# A nanobody against Killer protein, swap by swap

The target was Killer protein: MAIVSFKHKGLKLFYTTGSTKAIRPDHVKKLRVILTALTSATTPDMLRAPAFKMHPLKGELTGYYSIWVNGNWRVTFRFIGTDVELVDYQDYH

The starting nanobody, numbered sequentially along its chain like the target, was: DVQLQASGGGSVQAGGSLRLSCVASQNTGKFYAMGWYRQVPGSQRERVALITYFGAFYAGSVEGRFTISRDNAKNSIYLQMNNLKPEDSAVYYCRAFSDKSYWGQGTQVTVSS

Predicted starting complex, target first:
């Protein structure tokens, strides 16, 4: 899979340059693991690691998936063909 | 508006090496990822290698034999293909990622036994 777009500018900056300026320091290790998995996976099933707690979202976010970062923080995204798009990183209270 | 030109394909005996090049019409520093894909007739394109800031990623079938590299000063990426096998025969395409993805035209690689 390849990440073809981001909704979160800070996460995009992290992925494209390695800058953590807009990333919480305690999330950097987990976000690197998540982004690496989104980049390296060849099937959606490779994203079902227990630590990710991956699940589909409903309602207005139908078609999106959620991966757990820490606490209430999630990475969300949508599949487009064999790729992933609209990768976001947010606090879900 | 972005054009990618792949070259370096050709015919080679099994065990041989080839180096593919892909030149972009714009500065490759704009692309957050670039990669090589291959396709045999009747199949979908498969990703062979991808280079990002987080590193290089390879298909399992080419791990240890192929190396992707990037030279932003030359607006280019490369694929060094060593120990080539007949199953590596395909049309190879480069791909670049920014606001959307762009495909180059293919270059044929043919590996004979």
């Amino acid at each position: 899979m390849a990440i073809v777009s981001f909704k979160h500018k800070g996460l995009k900056l992290f992925y494209t340059t390695g800058s953590t300026k807009a990333i919480r320091p305690d999330h950097v290790k987990k976000l690197r693991v998540i982004l690496t998995a989104l980049t390296s996976a060849t099937t959606p099933d490779m994203l079902r690691a227990p630590a990710f707690k991956m699940h589909p979202l409903k309602g207005e976010l139908t078609g999106y998936y959620s991966i757990w970062v820490n606490g209430n923080w999630r990475v969300t995204f949508r599949f487009i063909g064999t790729d992933v798009e609209l990768v976001d990183y947010q606090d879900y209270h | 508006d972005v054009q990618l030109q792949a070259s370096g394909g050709g015919s080679v005996q099994a065990g041989g090496s080839l180096r593919l090049s892909c030149v972009a019409s714009q500065n490759t520093g704009k692309f957050y990822a670039m990669g090589w894909y291959r396709q045999v007739p009747g199949s979908q394109r498969e990703r062979v290698a991808l280079i990002t800031y987080f590193g290089a990623f390879y298909a399992g079938s080419v791990e240890g034999r192929f190396t992707i590299s990037r030279d932003n000063a030359k607006n280019s990426i490369y694929l060094q293909m060593n120990n080539l096998k007949p199953e590596d025969s395909a049309v190879y395409y480069c791909r670049a990622f920014s606001d959307k993805s762009y495909w180059g035209q293919g270059t044929q690689v043919t590996v004979s036994s």

All structures and outcomes here were predicted by computer, and none was tested in the laboratory.

## 1. Y53Q

We began in the binder's CDR2, where Y53 lay against target T16, T17 and G18 and hydrogen-bonded to the backbone of T17. Y53Q scored about level with the parent, meaning the best design so far, and was not adopted. The glutamine only grazed target residues Y15 through G18, which suggested that neither the ring nor its hydrogen bond was indispensable.

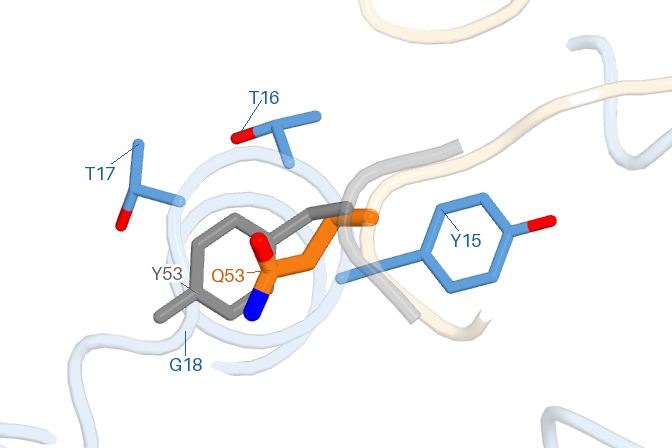
Y53Q beside target Y15, T16, T17 and G18, with the old side chain in gray, the new one in orange and target residues in blue. In every panel, a dashed line is a polar contact in that particular model; the text goes by what most predictions agree on, which may be fewer bonds.

## 2. F54E+S98E

Next door, binder F54 nestled among F14, Y15, R32 and L35, drawn from two helical stretches of the target. S98, in CDR3, had no lasting contact. Turning both into glutamate was expected to hurt badly, and the complex could no longer be placed with confidence. Putting a charge into the largely hydrophobic site of F54 was the likelier cause, even with target R32 nearby, though the swaps were not separated.

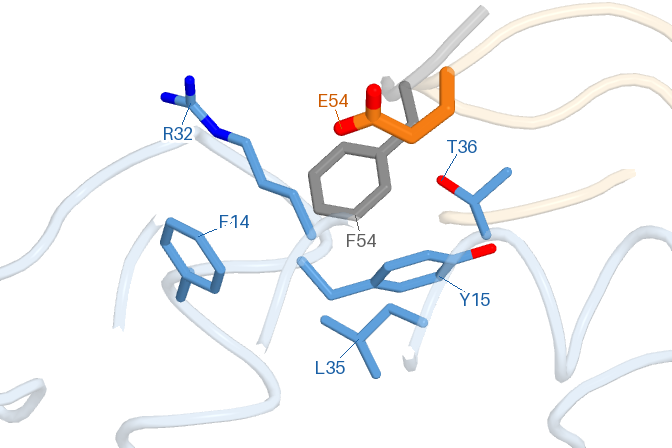
F54E with target F14, Y15, R32, L35 and T36.

## 3. Y32E+F54N

In CDR1, binder Y32 hydrogen-bonded to the backbone of target I3 and leaned on Y15 and T16. It became glutamate, while F54 in its helical site became asparagine. This variant scored plainly below the parent and docked differently.

Binder E32 now touched target S5, hydrogen-bonded to the F6 backbone and formed a salt bridge with K12. N54 touched and hydrogen-bonded to target Y15 alone. The new polar contacts apparently could not make up for the loss of two aromatic rings.

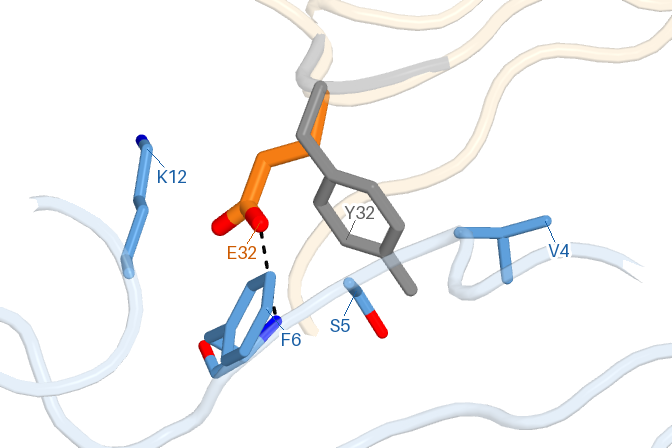
Y32E with target V4, S5, F6 and K12, the old binder laid onto the new pose.

## 4. Y32F+F97E

Here binder Y32 lost its hydroxyl, beside target I3, Y15 and T16. F97, the CDR3 residue covering target A2 and V4, became glutamate. The pair was computed to be strongly unfavorable, and no reliable pose emerged. A carboxylate would be a poor partner for alanine and valine, so F97E was the more natural suspect, but this variant could not prove it.

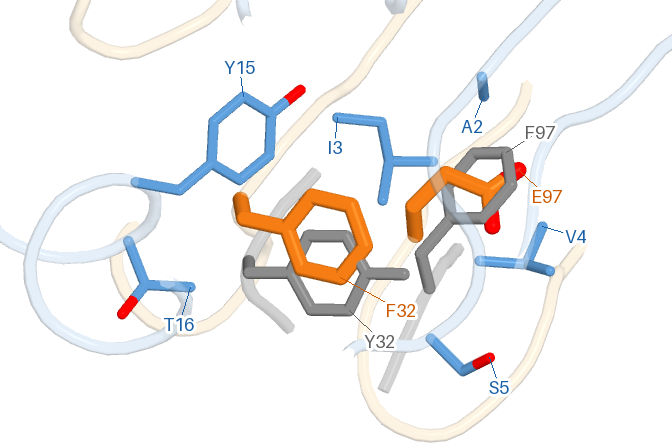
Y32F+F97E with target A2, I3, V4, S5, Y15 and T16.

## 5. Y53N

We returned to binder Y53, resting along target T16, T17 and G18. Asparagine there was expected to hurt, by a clear margin. It hydrogen-bonded to the backbone of target T16 but gave up the tyrosine's packing. Since glutamine, one carbon longer, had been tolerated, reach may have mattered more here than a hydrogen bond.

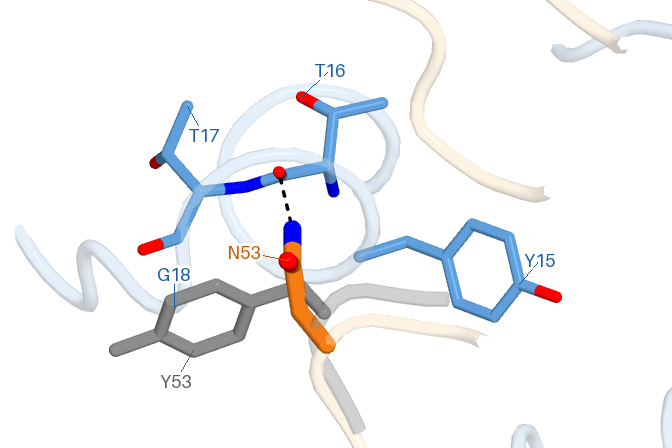
Y53N with target Y15, T16, T17 and G18.

## 6. F54L

What about another hydrophobic side chain at binder position 54, among target F14, Y15, R32 and L35? Leucine scored far below the parent. It still met target Y15, R32 and L35, but no longer reached F14. With only one swap involved, this suggested that the site needed the length and flat shape of the ring as well as its hydrophobicity.

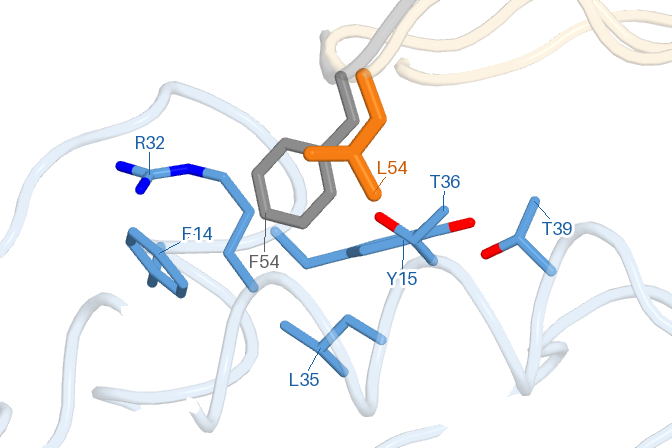
F54L with target F14, Y15, R32, L35, T36 and T39.

## 7. T52E+F54Y

Binder T52, also in CDR2, only brushed target Y15 and T39. It became glutamate, while F54 gained a hydroxyl in its site by target F14 and L35. Together they were computed to be highly unfavorable, leaving no trustworthy model of the complex. The charge might have been buried without a partner, or the hydroxyl might have crowded the site. Either could have been enough.

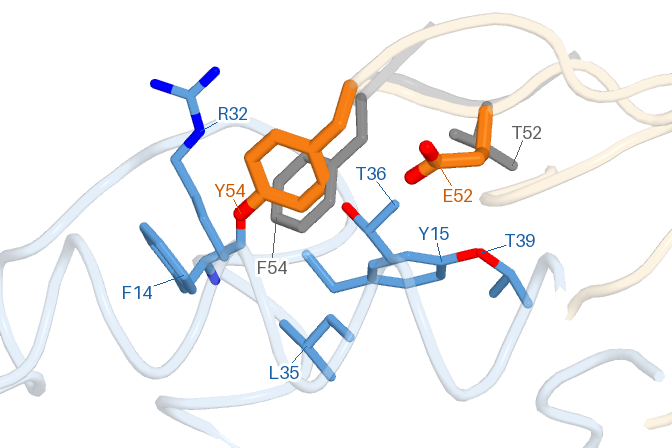
T52E+F54Y with target F14, Y15, R32, L35, T36 and T39.

## 8. F54D+F57Y

This variant put aspartate at binder position 54, next to target F14, Y15, R32 and L35. It also put tyrosine in place of F57, a CDR2 residue lying on the target helix at T36, T39 and S40. The score fell far below the parent's, and the docking was uncertain. Given what leucine alone had done at 54, a short, charged aspartate could well explain the loss, so we learned little about F57Y.

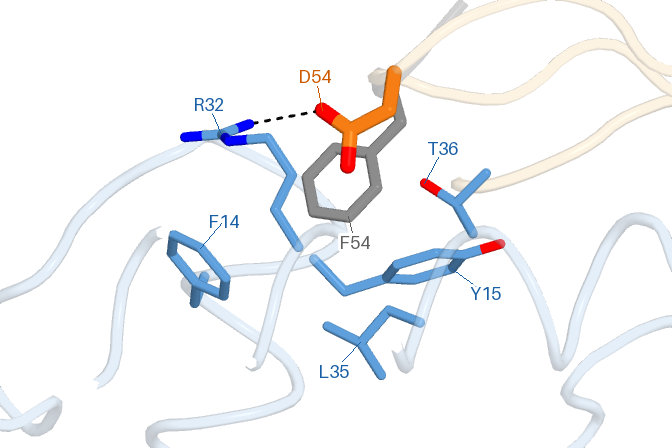
F54D with target F14, Y15, R32, L35 and T36.

## 9. L50A

Binder L50, at the start of CDR2, made only glancing contact with target T39. Trimming it to alanine was expected to hurt severely. The alanine had no stable contact, and although the binder's framework residue R47 picked up target S40, F57 lost target T39 and F97 lost target V4. The leucine's own contact could hardly explain so much. It may have been propping up its neighbors.

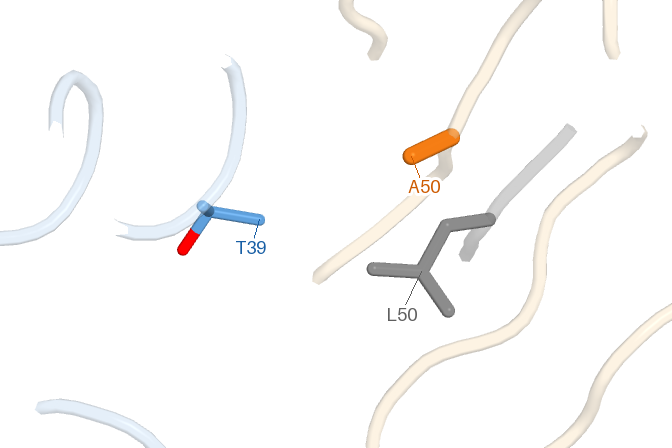
L50A with target T39.

## 10. T52F

Binder T52, just within reach of target Y15 and T39, was enlarged to phenylalanine. The swap was computed to be clearly unfavorable. The ring did pack against target Y15, T36 and T39, and binder D99 gained a salt bridge with target K12. But once again binder F57 came off target T39, and F97 off target V4. The added bulk probably won its contacts by displacing others.

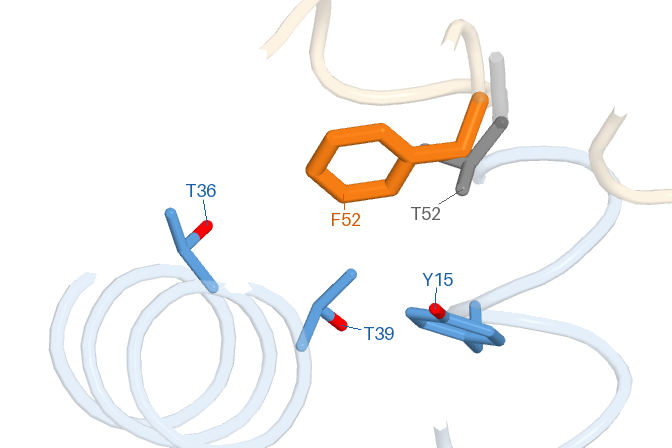
T52F with target Y15, T36 and T39.

## 11. Y32I+F57E

Two binder rings were replaced here: Y32, beside target I3, Y15 and T16, and F57, on target T36, T39 and S40. This variant landed far below the parent in score.

Binder I32 touched target F6, K12, Y15 and T16, and T52 settled against target Y15, but E57 held on to S40 only. Losing the nonpolar cover over target T39 was a plausible cause, although the isoleucine could also have contributed.

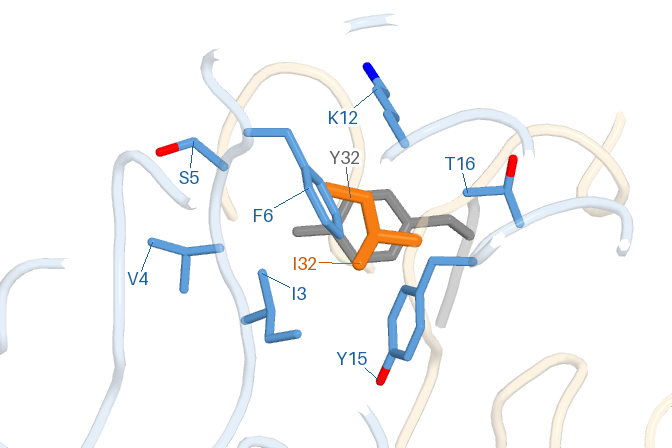
Y32I with target I3, V4, S5, F6, K12, Y15 and T16.

## 12. F97I

Binder F97 sat over A2 and V4 in the target's N-terminal loop. Isoleucine in its place scored plainly above the parent, and F97I was carried forward.

I97 itself touched only target V4, but its neighbors adjusted. Binder L50 reached target A2, and Y32 gained target F6 and K12 while losing its hydrogen bond to I3. A more compact side chain, still hydrophobic, may have let the loop settle better against the binder.

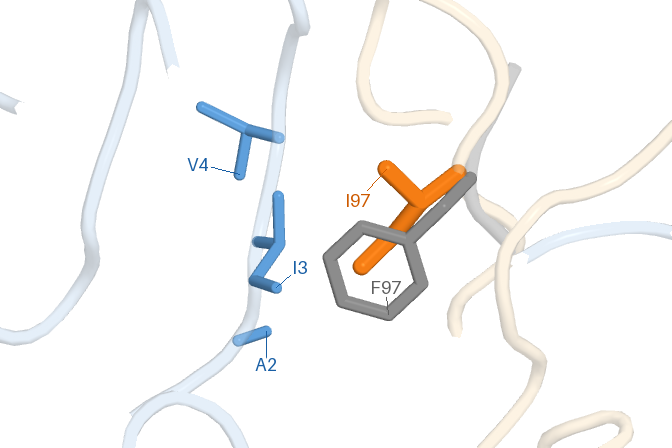
F97I with target A2, I3 and V4.

## 13. Y32F+F57L

In the new parent, binder Y32 packed against target V4, F6, K12 and Y15, while F57 still lay on target T36, T39 and S40. Changing them to phenylalanine and leucine was expected to help appreciably, and this variant became the parent.

Binder F32 added target I3 and T16 to its contacts, and L57 kept just T39. The binder's framework residue Y37 now touched target M1 and hydrogen-bonded to its backbone. With the hydrogen bond to I3 already gone, the hydroxyl at 32 may have been dispensable, but the credit belonged to the pair. Y32F had also appeared in variant 4, which pointed further toward F97E as the problem there.

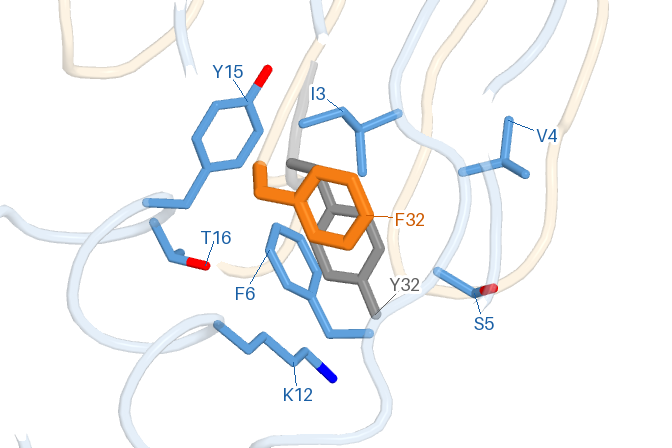
Y32F with target I3, V4, S5, F6, K12, Y15 and T16.

## 14. F32K+Y53M

Binder F32 now bridged the target's N-terminal loop and the helix carrying K12, Y15 and T16, while Y53 covered target T16 through G18. Lysine and methionine at these positions were computed to be very unfavorable, and the model found no convincing placement. A positive charge amid nonpolar groups and close to target K12 seemed the likelier trouble, although methionine was never tried alone.

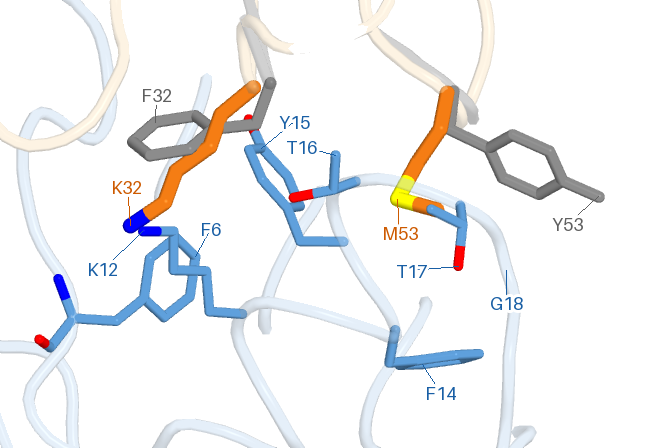
F32K+Y53M with target F6, K12, F14, Y15, T16, T17 and G18, the variant laid onto the earlier design's pose.

## 15. F54M

In this parent, binder F54 packed among target F14, Y15, R32 and L35 and made a backbone hydrogen bond to R32. Methionine scored distinctly below it.

M54 left those partners for target T36. Binder Y53 traded target T16 for Y15, T52 lost target Y15, and L57 lost target T39. As with leucine, hydrophobicity seemed insufficient, and the rigid ring may have helped hold all of CDR2 in place.

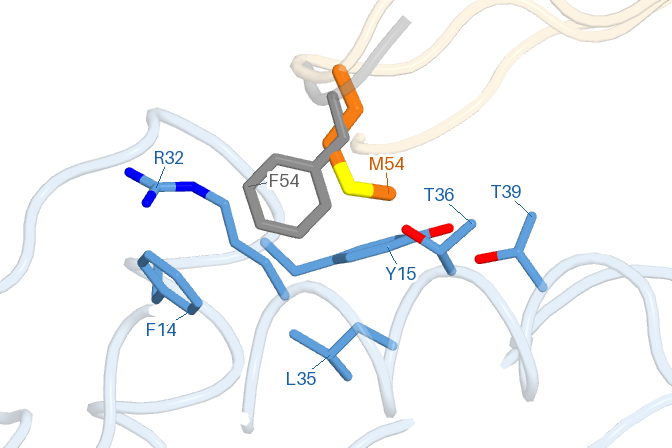
F54M with target F14, Y15, R32, L35, T36 and T39.

## 16. K100R

Binder K100, in CDR3, just skimmed target V4. Arginine was computed to be roughly neutral, so the parent stayed. The new side chain skimmed the same valine, as one might expect when like replaces like at the edge of an interface.

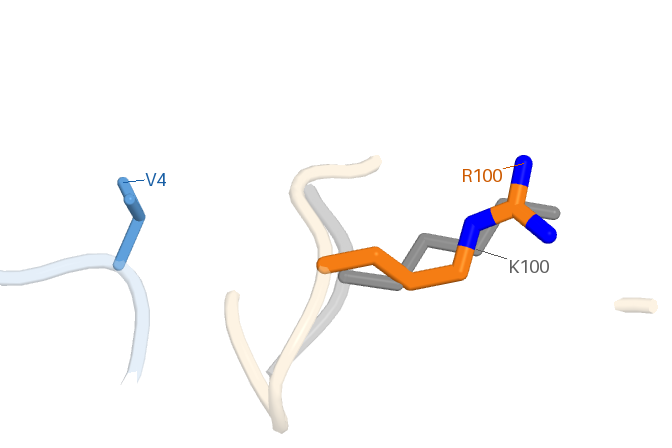
K100R with target V4.

## 17. L57N+D99Y

Binder L57 rested on target T39. D99, in CDR3, hydrogen-bonded to the backbone of target F6 and formed a salt bridge with K12. Replacing them with asparagine and tyrosine was expected to hurt a great deal.

Binder N57 shifted to target S40, and Y99 merely packed against target K12. Binder Y37 lost its hold on target M1, and R47 no longer packed against it. Both the broken charge pair and the polar residue at 57 could have contributed.

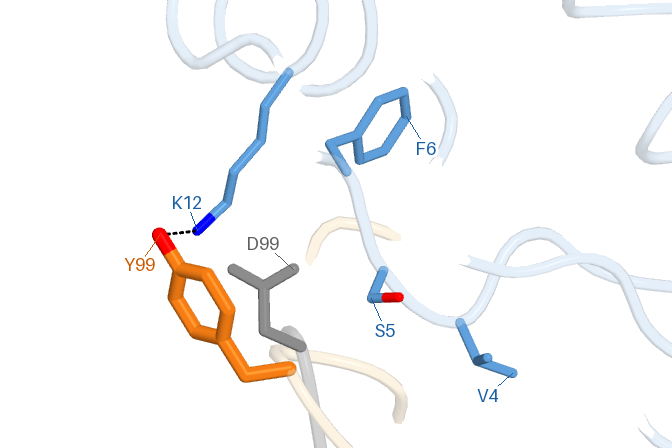
D99Y with target V4, S5, F6 and K12.

## 18. F32Y+Y53N

This variant restored the hydroxyl to binder F32, which touched target I3, V4, F6, K12, Y15 and T16. It also shortened Y53, on target T16 through G18, to asparagine. The combination scored far below the parent.

Binder Y32 gained a hydrogen bond to target K12 but lost I3, and N53 fell short of target G18. Y53N had been unfavorable alone in an earlier parent, so it probably contributed here. The hydroxyl's share remained unknown.

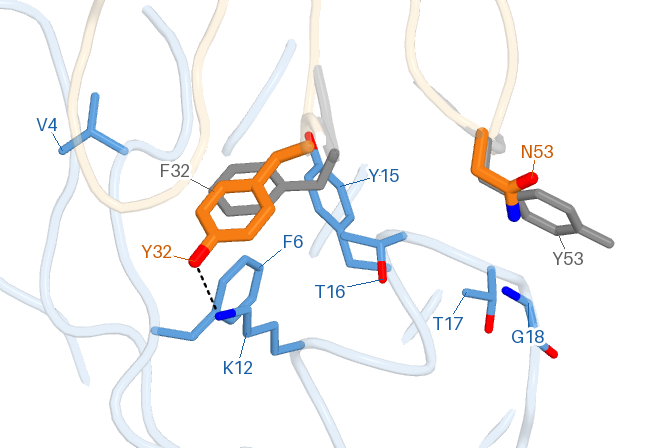
F32Y+Y53N with target V4, F6, K12, Y15, T16, T17 and G18.

## The resulting design

The best design overall was variant 13, carrying Y32F+F57L+F97I. It scored far above the starting nanobody, and its interface was predicted with confidence.

Its sequence was: DVQLQASGGGSVQAGGSLRLSCVASQNTGKFFAMGWYRQVPGSQRERVALITYFGALYAGSVEGRFTISRDNAKNSIYLQMNNLKPEDSAVYYCRAISDKSYWGQGTQVTVSS

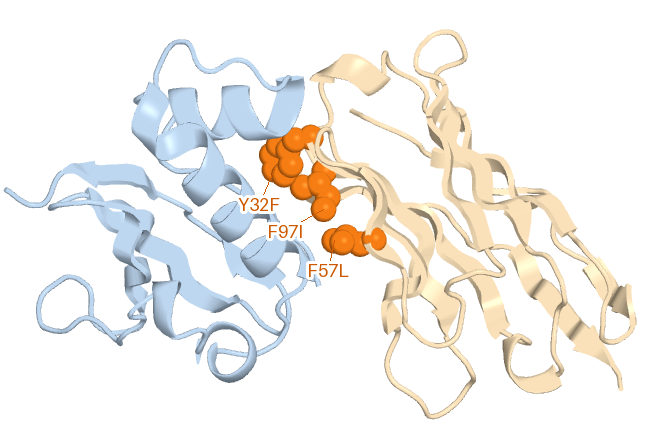
The whole final complex, with the target in pale blue, the binder in pale orange and the side chains that differ from the start as orange spheres.

## What the predictions favored

Above all, the predictions favored phenylalanine at binder position 54, among target F14, Y15, R32 and L35. Every variant that replaced it scored lower, even with leucine or methionine as the only swap. Nearby, they favored leucine over alanine at 50, threonine over a bulky ring at 52, and tyrosine or glutamine over the shorter asparagine at 53.

They also favored well-fitted hydrophobic side chains at three other binder positions: isoleucine at 97 against target V4 and, as a pair, phenylalanine at 32 between the target's loop and helix with leucine at 57 on target T39.

Polar contacts framed this packing in the final model. Binder Y37 and R47 held the backbone of target M1, R47 also held that of T39, R95 paired with target D83, and D99 paired with target K12. None was tested singly, so keeping them would be the cautious choice.

The predictions gave reason to avoid charges at binder positions 32, 52, 54, 57 and 97, though each of those was tried alongside another swap. They also argued against giving up packing for a new hydrogen bond, or adding bulk that pushed neighboring residues off the target.